Q: Which surface of the target, an antibiotic biosynthesis monooxygenase from Thermincola, does this nanobody cover?
Target: MIISIGRLVFKPGMEAKGLETVFENSALGAEQKGCLEATVLQNLDNPAEVLLISKWQDQVSYSNAITNLKRDPKARRLFLKVLPQLEKQPTYASYKILPT
Starting nanobody: EVQLVESGGGLVQAGGSLGLSCSASGLTISERFNGWYRQAPGKQREFVARIIGEDILDYADTVKGRFTISRDNAKNTVYLQMNSLKPEDTAVYYCSSFEMLSPSYWGQGTLVTVSS

Predicted complex (target, then binder):
């Protein structure tokens, strides 16, 4: 299973508008085949910071979803909409869940 | 191997001008978003300018009207023209390249010192 984490930091005063855009983005990710879970987290100590966390069945479903979203005009438009609302460059990372 | 290499930093007097360049290799800047950030000693890295989409330019309020970001896709190079420089513009300047759902890349930085 794969966890994807996107980190966004909004400009002061843009948090509410930014979250609205982020929820629409998260919904598009949740529609992709093999998405098991999609969650938006807000940092308790810094409300301008949010994490977009998604859980994926396997590497193949995750890779296909990334390809589909990068080609999707709606996903692209939402990303372009959120960028001016950000204080910092967005970062993305993905993780394999290790067995314990 | 992705590399971003900044150049053009140096010492300049207040009111002066300086042009920075960022040469990219291992990626194509026209397919990504590009930006400049800066970090003064003891401070957090802060946004300066970015290119969003084909014609959308975004600037920090502190540099609007003084700084201009541009790019040359044929040379795979991003530029920052800095005019009317102030001592508070003194920082290490970093170029960046990013895209949705993809790793972000940073240069090693170039020092700009603005003397009063």
């Amino acid at each position: 299973m794969i966890i994807s984490i996107g980190r966004l930091v909004f400009k002061p005063g843009m948090e509410a508008k930014g979250l609205e855009t982020v929820f629409e983005n998260s919904a598009l990710g949740a529609e992709q085949k093999g998405c098991l879970e999609a969650t938006v987290l807000q940092n308790l100590d810094n409300p301008a910071e949010v994490l977009l966390i998604s859980k994926w069945q396997d590497q193949v479903s995750y890779s296909n979803a990334i390809t589909n979203l990068k080609r999707d005009p709606k996903a692209r438009r939402l990303f372009l909409k959120v960028l001016p609302q950000l204080e910092k460059q967005p970062t993305y990372a993905s993780y394999k869940i290790l067995p314990t | 191997e992705v590399q971003l290499v900044e150049s053009g930093g140096g010492l300049v007097q207040a009111g002066g001008s300086l042009g920075l360049s960022c040469s990219a290799s291992g990626l194509t800047i026209s397919e990504r978003f590009n930006g400049w950030y800066r970090q003064a000693p003891g401070k957090q890295r802060e946004f300066v300018a970015r290119i969003i989409g084909e014609d959308i330019l975004d600037y920090a309020d502190t540099v609007k009207g003084r700084f201009t970001i541009s790019r040359d896709n044929a040379k795979n190079t991003v530029y920052l023209q800095m005019n009317s420089l102030k001592p508070e513009d003194t920082a290490v300047y970093y170029c960046s390249s990013f895209e949705m759902l993809s790793p972000s890349y940073w240069g090693q930085g170039t020092l700009v010192t603005v003397s009063s």

A: It covers a largely hydrophobic helical patch, including I66, L69, F79 and L83, and the neighbouring loop and strand from L86 to Y92. Numbering is sequential along each chain, not by an antibody scheme. All structures, and all verdicts on whether binding rises, falls or holds, are computed rather than measured.

Q: The nanobody's R50, in CDR2, hydrogen-bonds to the backbone of target L83 and L86, while its CDR3 residue S97 grazes Q89. With R50K and S97G, which way would binding move?

A: Downward, the prediction says. No reliable pose emerges, and neither swap can be blamed individually. The starting design remains the current lead.

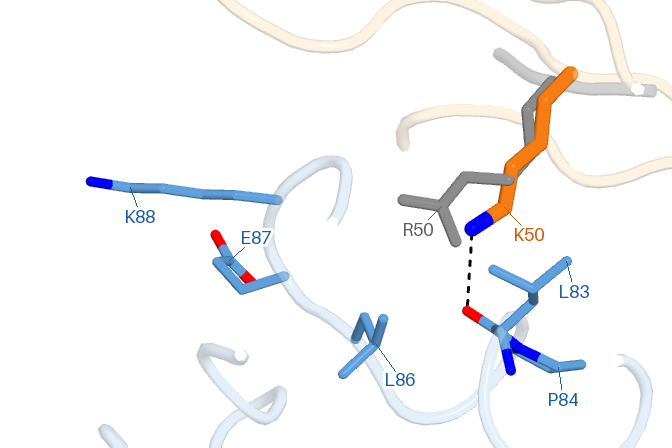
R50K beside target L83, L86 and E87, with the old side chain gray, the new one orange and target residues blue. Each close-up shows one of several predicted models, with close polar atoms joined by dashes; only those that persist from model to model count as bonds in the text.

Q: In CDR3, F98 rests against target F79, L83, Q89 and P90, and M100 against K70, A75 and F79. Do F98H and M100K hurt binding?

A: Yes, predicted binding suffers badly, with no dependable pose. Polar side chains probably suit this greasy patch poorly.

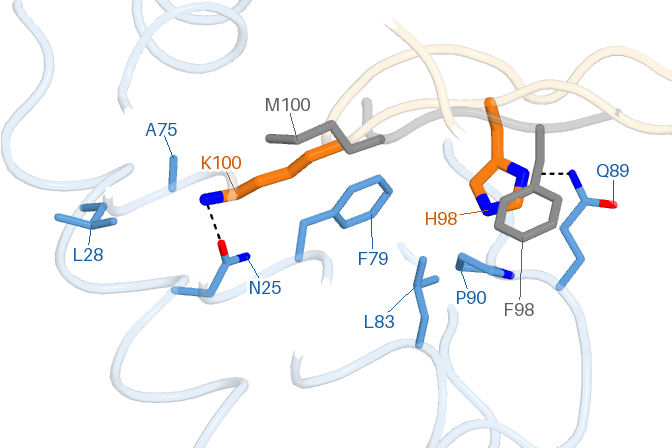
F98H and M100K near target A75, F79 and L83.

Q: With those same original contacts, does pairing R50K with M100Y make the association less stable?

A: No, it is modelled as more stable, and this mutant becomes the current lead. K50 keeps the backbone bonds. Y100 retains methionine's partners, adds target L69 and hydrogen-bonds to N25. That extra reach may help, though the pair doesn't isolate it.

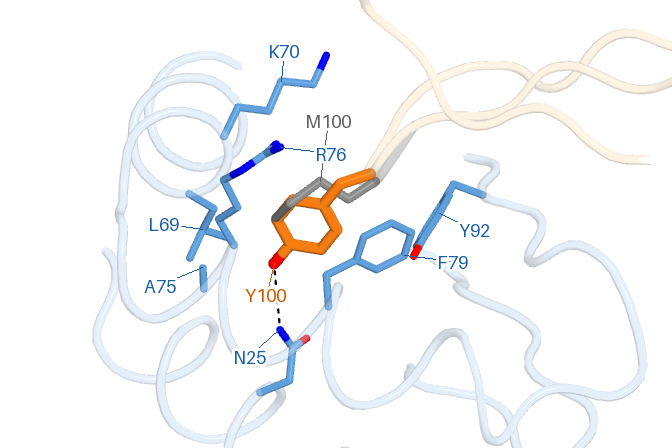
M100Y among target N25, L69, K70 and F79.

Q: In CDR3, S102 hydrogen-bonds to target K70, and Y105 brushes Q89. Is binding diminished with S102G and Y105D?

A: No, it is predicted to improve, and both are kept. G102 merely skims target Y92, but D105's backbone bonds to Q89, and the nanobody's E99 forms a salt bridge with K70. Y100 loses L69 and A75. The loop may settle into a better arrangement.

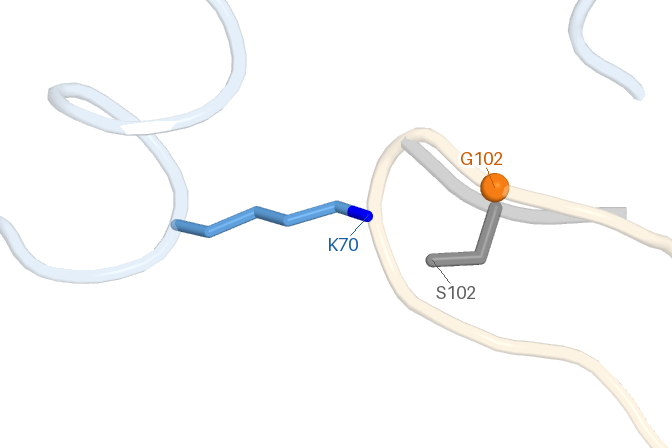
S102G beside target K70.

Q: E99 now holds that bridge, and nearby S104 hydrogen-bonds to target Q89. Is an E99P, S104A mutant predicted to bind weaker than the current lead, or stronger?

A: Much weaker in the model, with no credible pose. Both polar groups disappear, and proline may also distort CDR3.

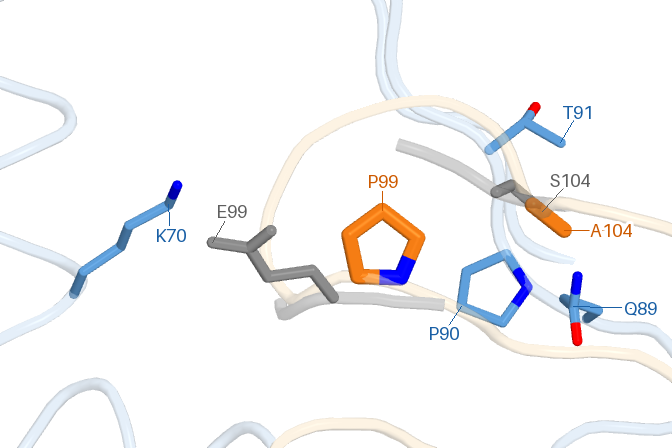
E99P and S104A laid onto the earlier design's pose, near target K70 and Q89.

Q: F98 still lies across target F79, L83, Q89 and P90, and Y100 against K70 and F79. Is binding lost with F98A and Y100Q?

A: Yes, computed binding falls steeply, and placement is uncertain. Removing both rings probably leaves F79 poorly covered.

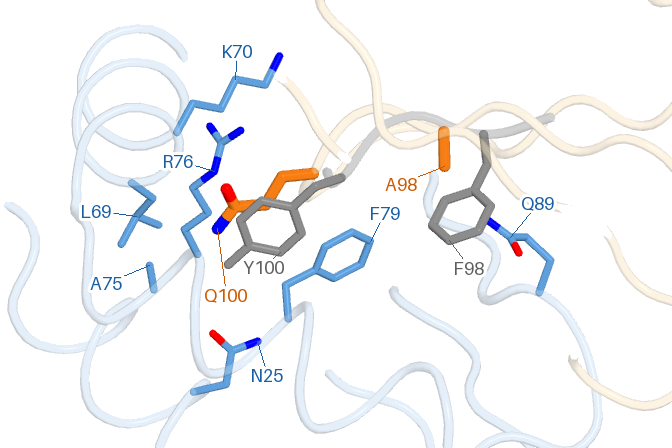
F98A and Y100Q near target K70, F79 and Q89.

Q: CDR3's L101 nestles against target I66, L69, K70 and Y92, while G102 skims Y92. Where would L101T with G102P send binding?

A: Far downward, by prediction, without a trustworthy pose. Threonine may underfill the hydrophobic site, or proline may restrict the turn.

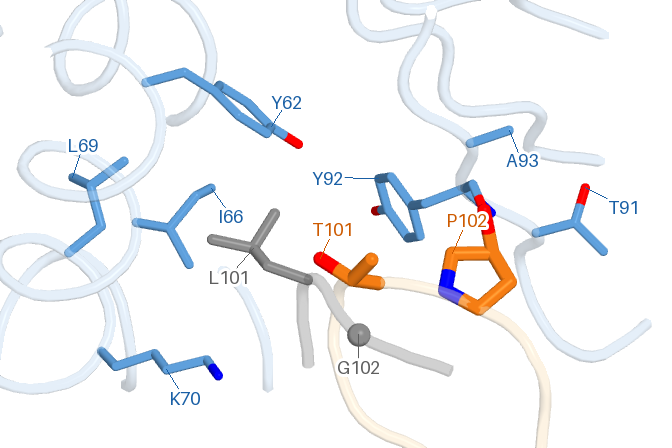
L101T and G102P near target I66, L69 and Y92.

Q: Does Y100M alone, replacing the ring against target K70 and F79, hurt binding?

A: Yes, predicted binding is weaker, so tyrosine stays. Methionine touches K70, A75, R76 and F79, but the nanobody's K50 stops packing against L83, and L101 against K70. A rigid ring may seat the loop better.

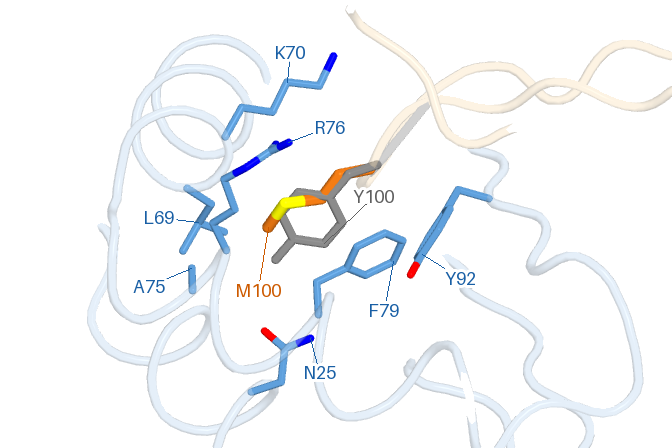
Y100M among target K70, A75, R76 and F79.

Q: At the base of CDR3, S96 hydrogen-bonds to target Q89. Does S96G destabilize the association?

A: Yes, greatly in the model, which finds no convincing pose. Losing the hydroxyl or loosening the backbone might matter in this background.

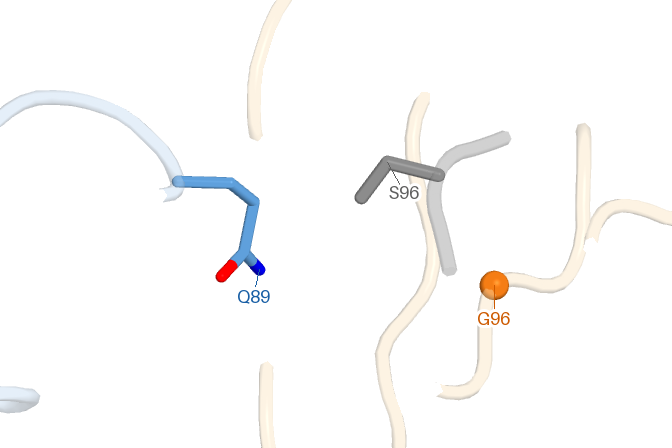
S96G beside target Q89.

Q: CDR1's F33 presses on target F79, L80 and L83. Is binding diminished in the F33M mutant?

A: Yes, sharply by prediction, with no settled pose. Methionine is hydrophobic too, so the ring's flat shape probably matters.

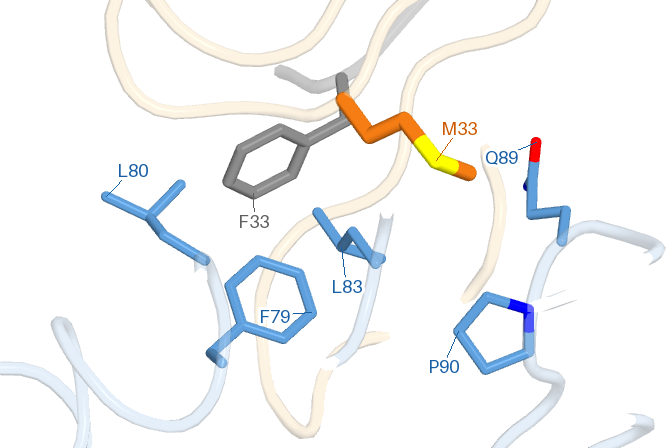
F33M facing target F79, L80 and L83.

Q: G53 in CDR2 has no lasting target contact. Would the G53T mutant be expected to bind weaker or stronger?

A: Stronger, as computed, and the swap joins the current lead. Threonine reaches target L80, plausibly extending the hydrophobic contact.

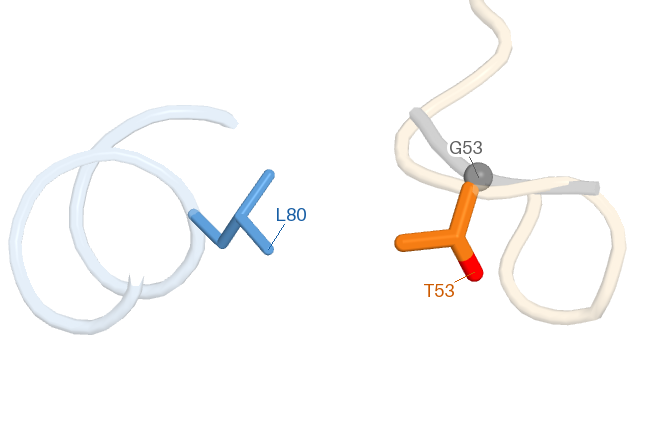
G53T next to target L80.

Q: K50 bonds to the backbone of target L83 and L86, and S96 to Q89. Is binding lost with K50R and S96G together?

A: No, a gain is predicted, and both are carried forward. R50 keeps those bonds, while G96 only grazes Q89. The nanobody's framework F47 gains a backbone bond to target E87, and S104 engages P90 and T91, although T53 leaves L80. S96G is unfavorable in the earlier mutant, so its effect apparently depends on context, perhaps R50 or T53.

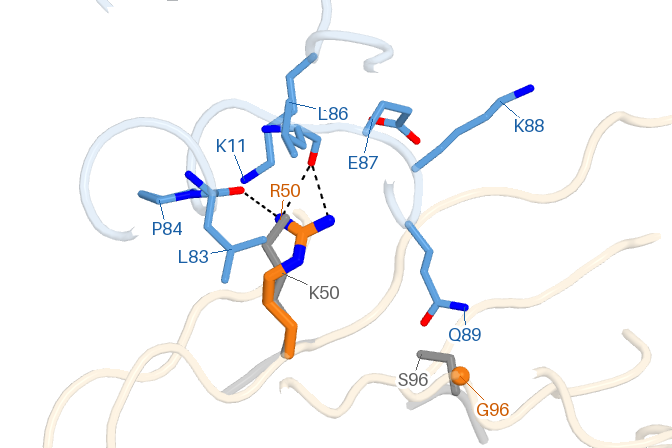
K50R and S96G near target K11, L83, L86 and Q89.

Q: CDR2's D58 forms a salt bridge with target K11, and S104 fits against Q89, P90 and T91. Which way would D58K with S104R move binding?

A: Steeply downward, by computation, with no reliable pose. Lysine would be expected to repel K11, and arginine may crowd serine's site.

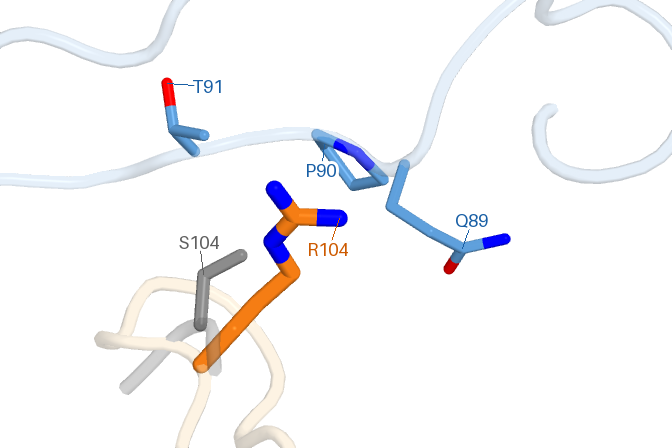
D58K and S104R, with the view on S104R beside target Q89, P90 and T91.

Q: Does Y100L, again replacing the ring on target K70 and F79, hurt binding?

A: Yes, severely in the prediction. Leucine keeps only F79, and the nanobody's F47 bond to E87 disappears. As with methionine, hydrophobicity alone seems insufficient.

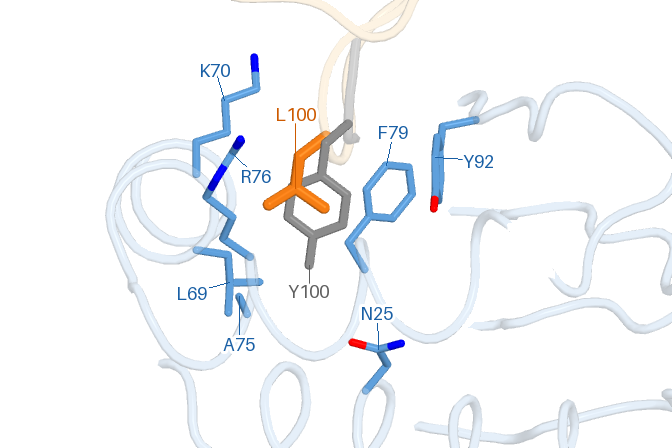
Y100L near target K70 and F79.

Q: L101 contacts target I66, L69 and Y92, with G102 skimming Y92. Do L101V and G102V make the association less stable?

A: Yes, far less stable as modelled, and the pose is unresolved. Valine may be too short at 101 or too bulky at 102.

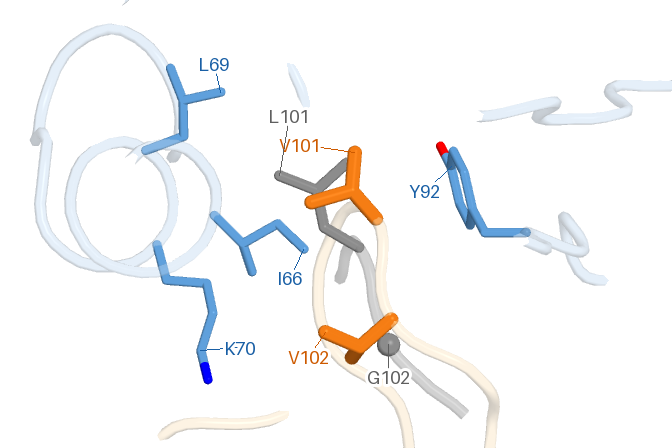
L101V and G102V near target I66, L69 and Y92.

Q: Is binding diminished when F98M replaces the ring on target F79, L83, Q89 and P90?

A: No, predicted binding is about equal, and the current lead stands. Methionine trades L83 for Y92, and the nanobody's S104 loses its Q89 bond. A flexible hydrophobe apparently fills this space adequately.

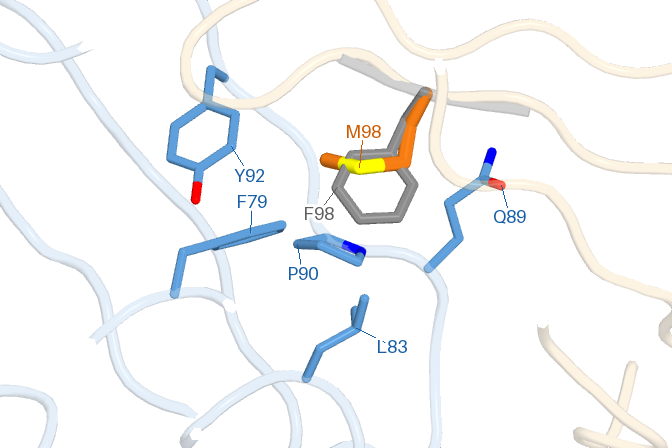
F98M among target F79, Q89, P90 and Y92.

Q: The next mutant combines F98M with L101I, which replaces the leucine on target I66, L69 and Y92. Is it predicted to bind weaker or stronger?

A: Much weaker, according to the model. I101 keeps I66 and gains a backbone bond to K70, but loses L69 and Y92. Since F98M alone is neutral, isoleucine is the likely cause, perhaps because it branches too near the backbone.

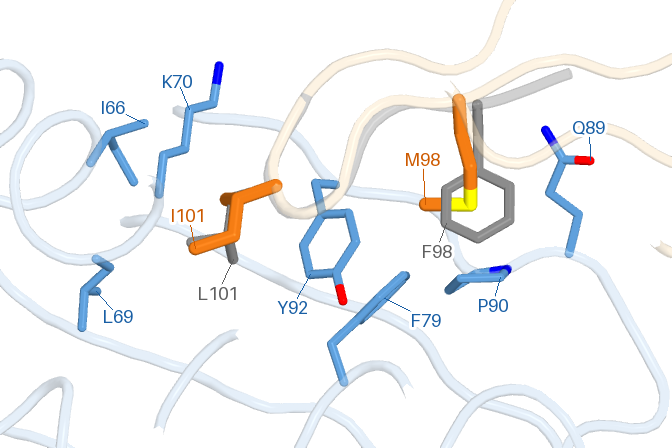
F98M and L101I near target I66, L69, F79 and Y92.

Q: Which design is best overall?

A: The current lead, carrying G53T, S96G, M100Y, S102G and Y105D, with R50 restored. Its interface is confidently modelled, and it is predicted to bind far better than the start.
Final nanobody: EVQLVESGGGLVQAGGSLGLSCSASGLTISERFNGWYRQAPGKQREFVARIITEDILDYADTVKGRFTISRDNAKNTVYLQMNSLKPEDTAVYYCGSFEYLGPSDWGQGTLVTVSS

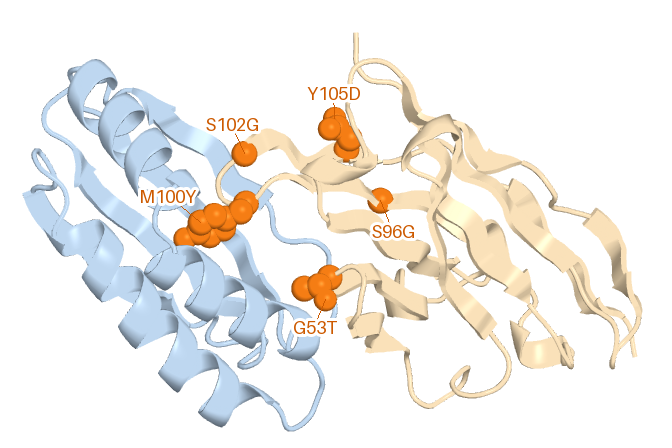
The final complex, with the target pale blue, the nanobody pale orange and side chains differing from the start as orange spheres.

Q: What does this target want from a binder?

A: The predictions favor hydrophobic side chains of particular shapes: phenylalanine at nanobody position 33 over target F79, L80 and L83, phenylalanine or methionine at 98, tyrosine at 100 against K70 and F79, and leucine at 101 against I66, L69 and Y92. Threonine is preferred to glycine at 53.

Around that core, the favored design has R50 bonding to the target's backbone, acidic D58 and E99 facing K11 and K70, a small S104 bonding to Q89, and glycine at 102, though these positions are changed only in pairs.

The predictions argue against losing the rings at 33 or 100, shortening or rebranching 101, and combinations that put polar residues in the core or positive charge opposite the target's lysines. Glycine at 96 is favored only in the right surroundings.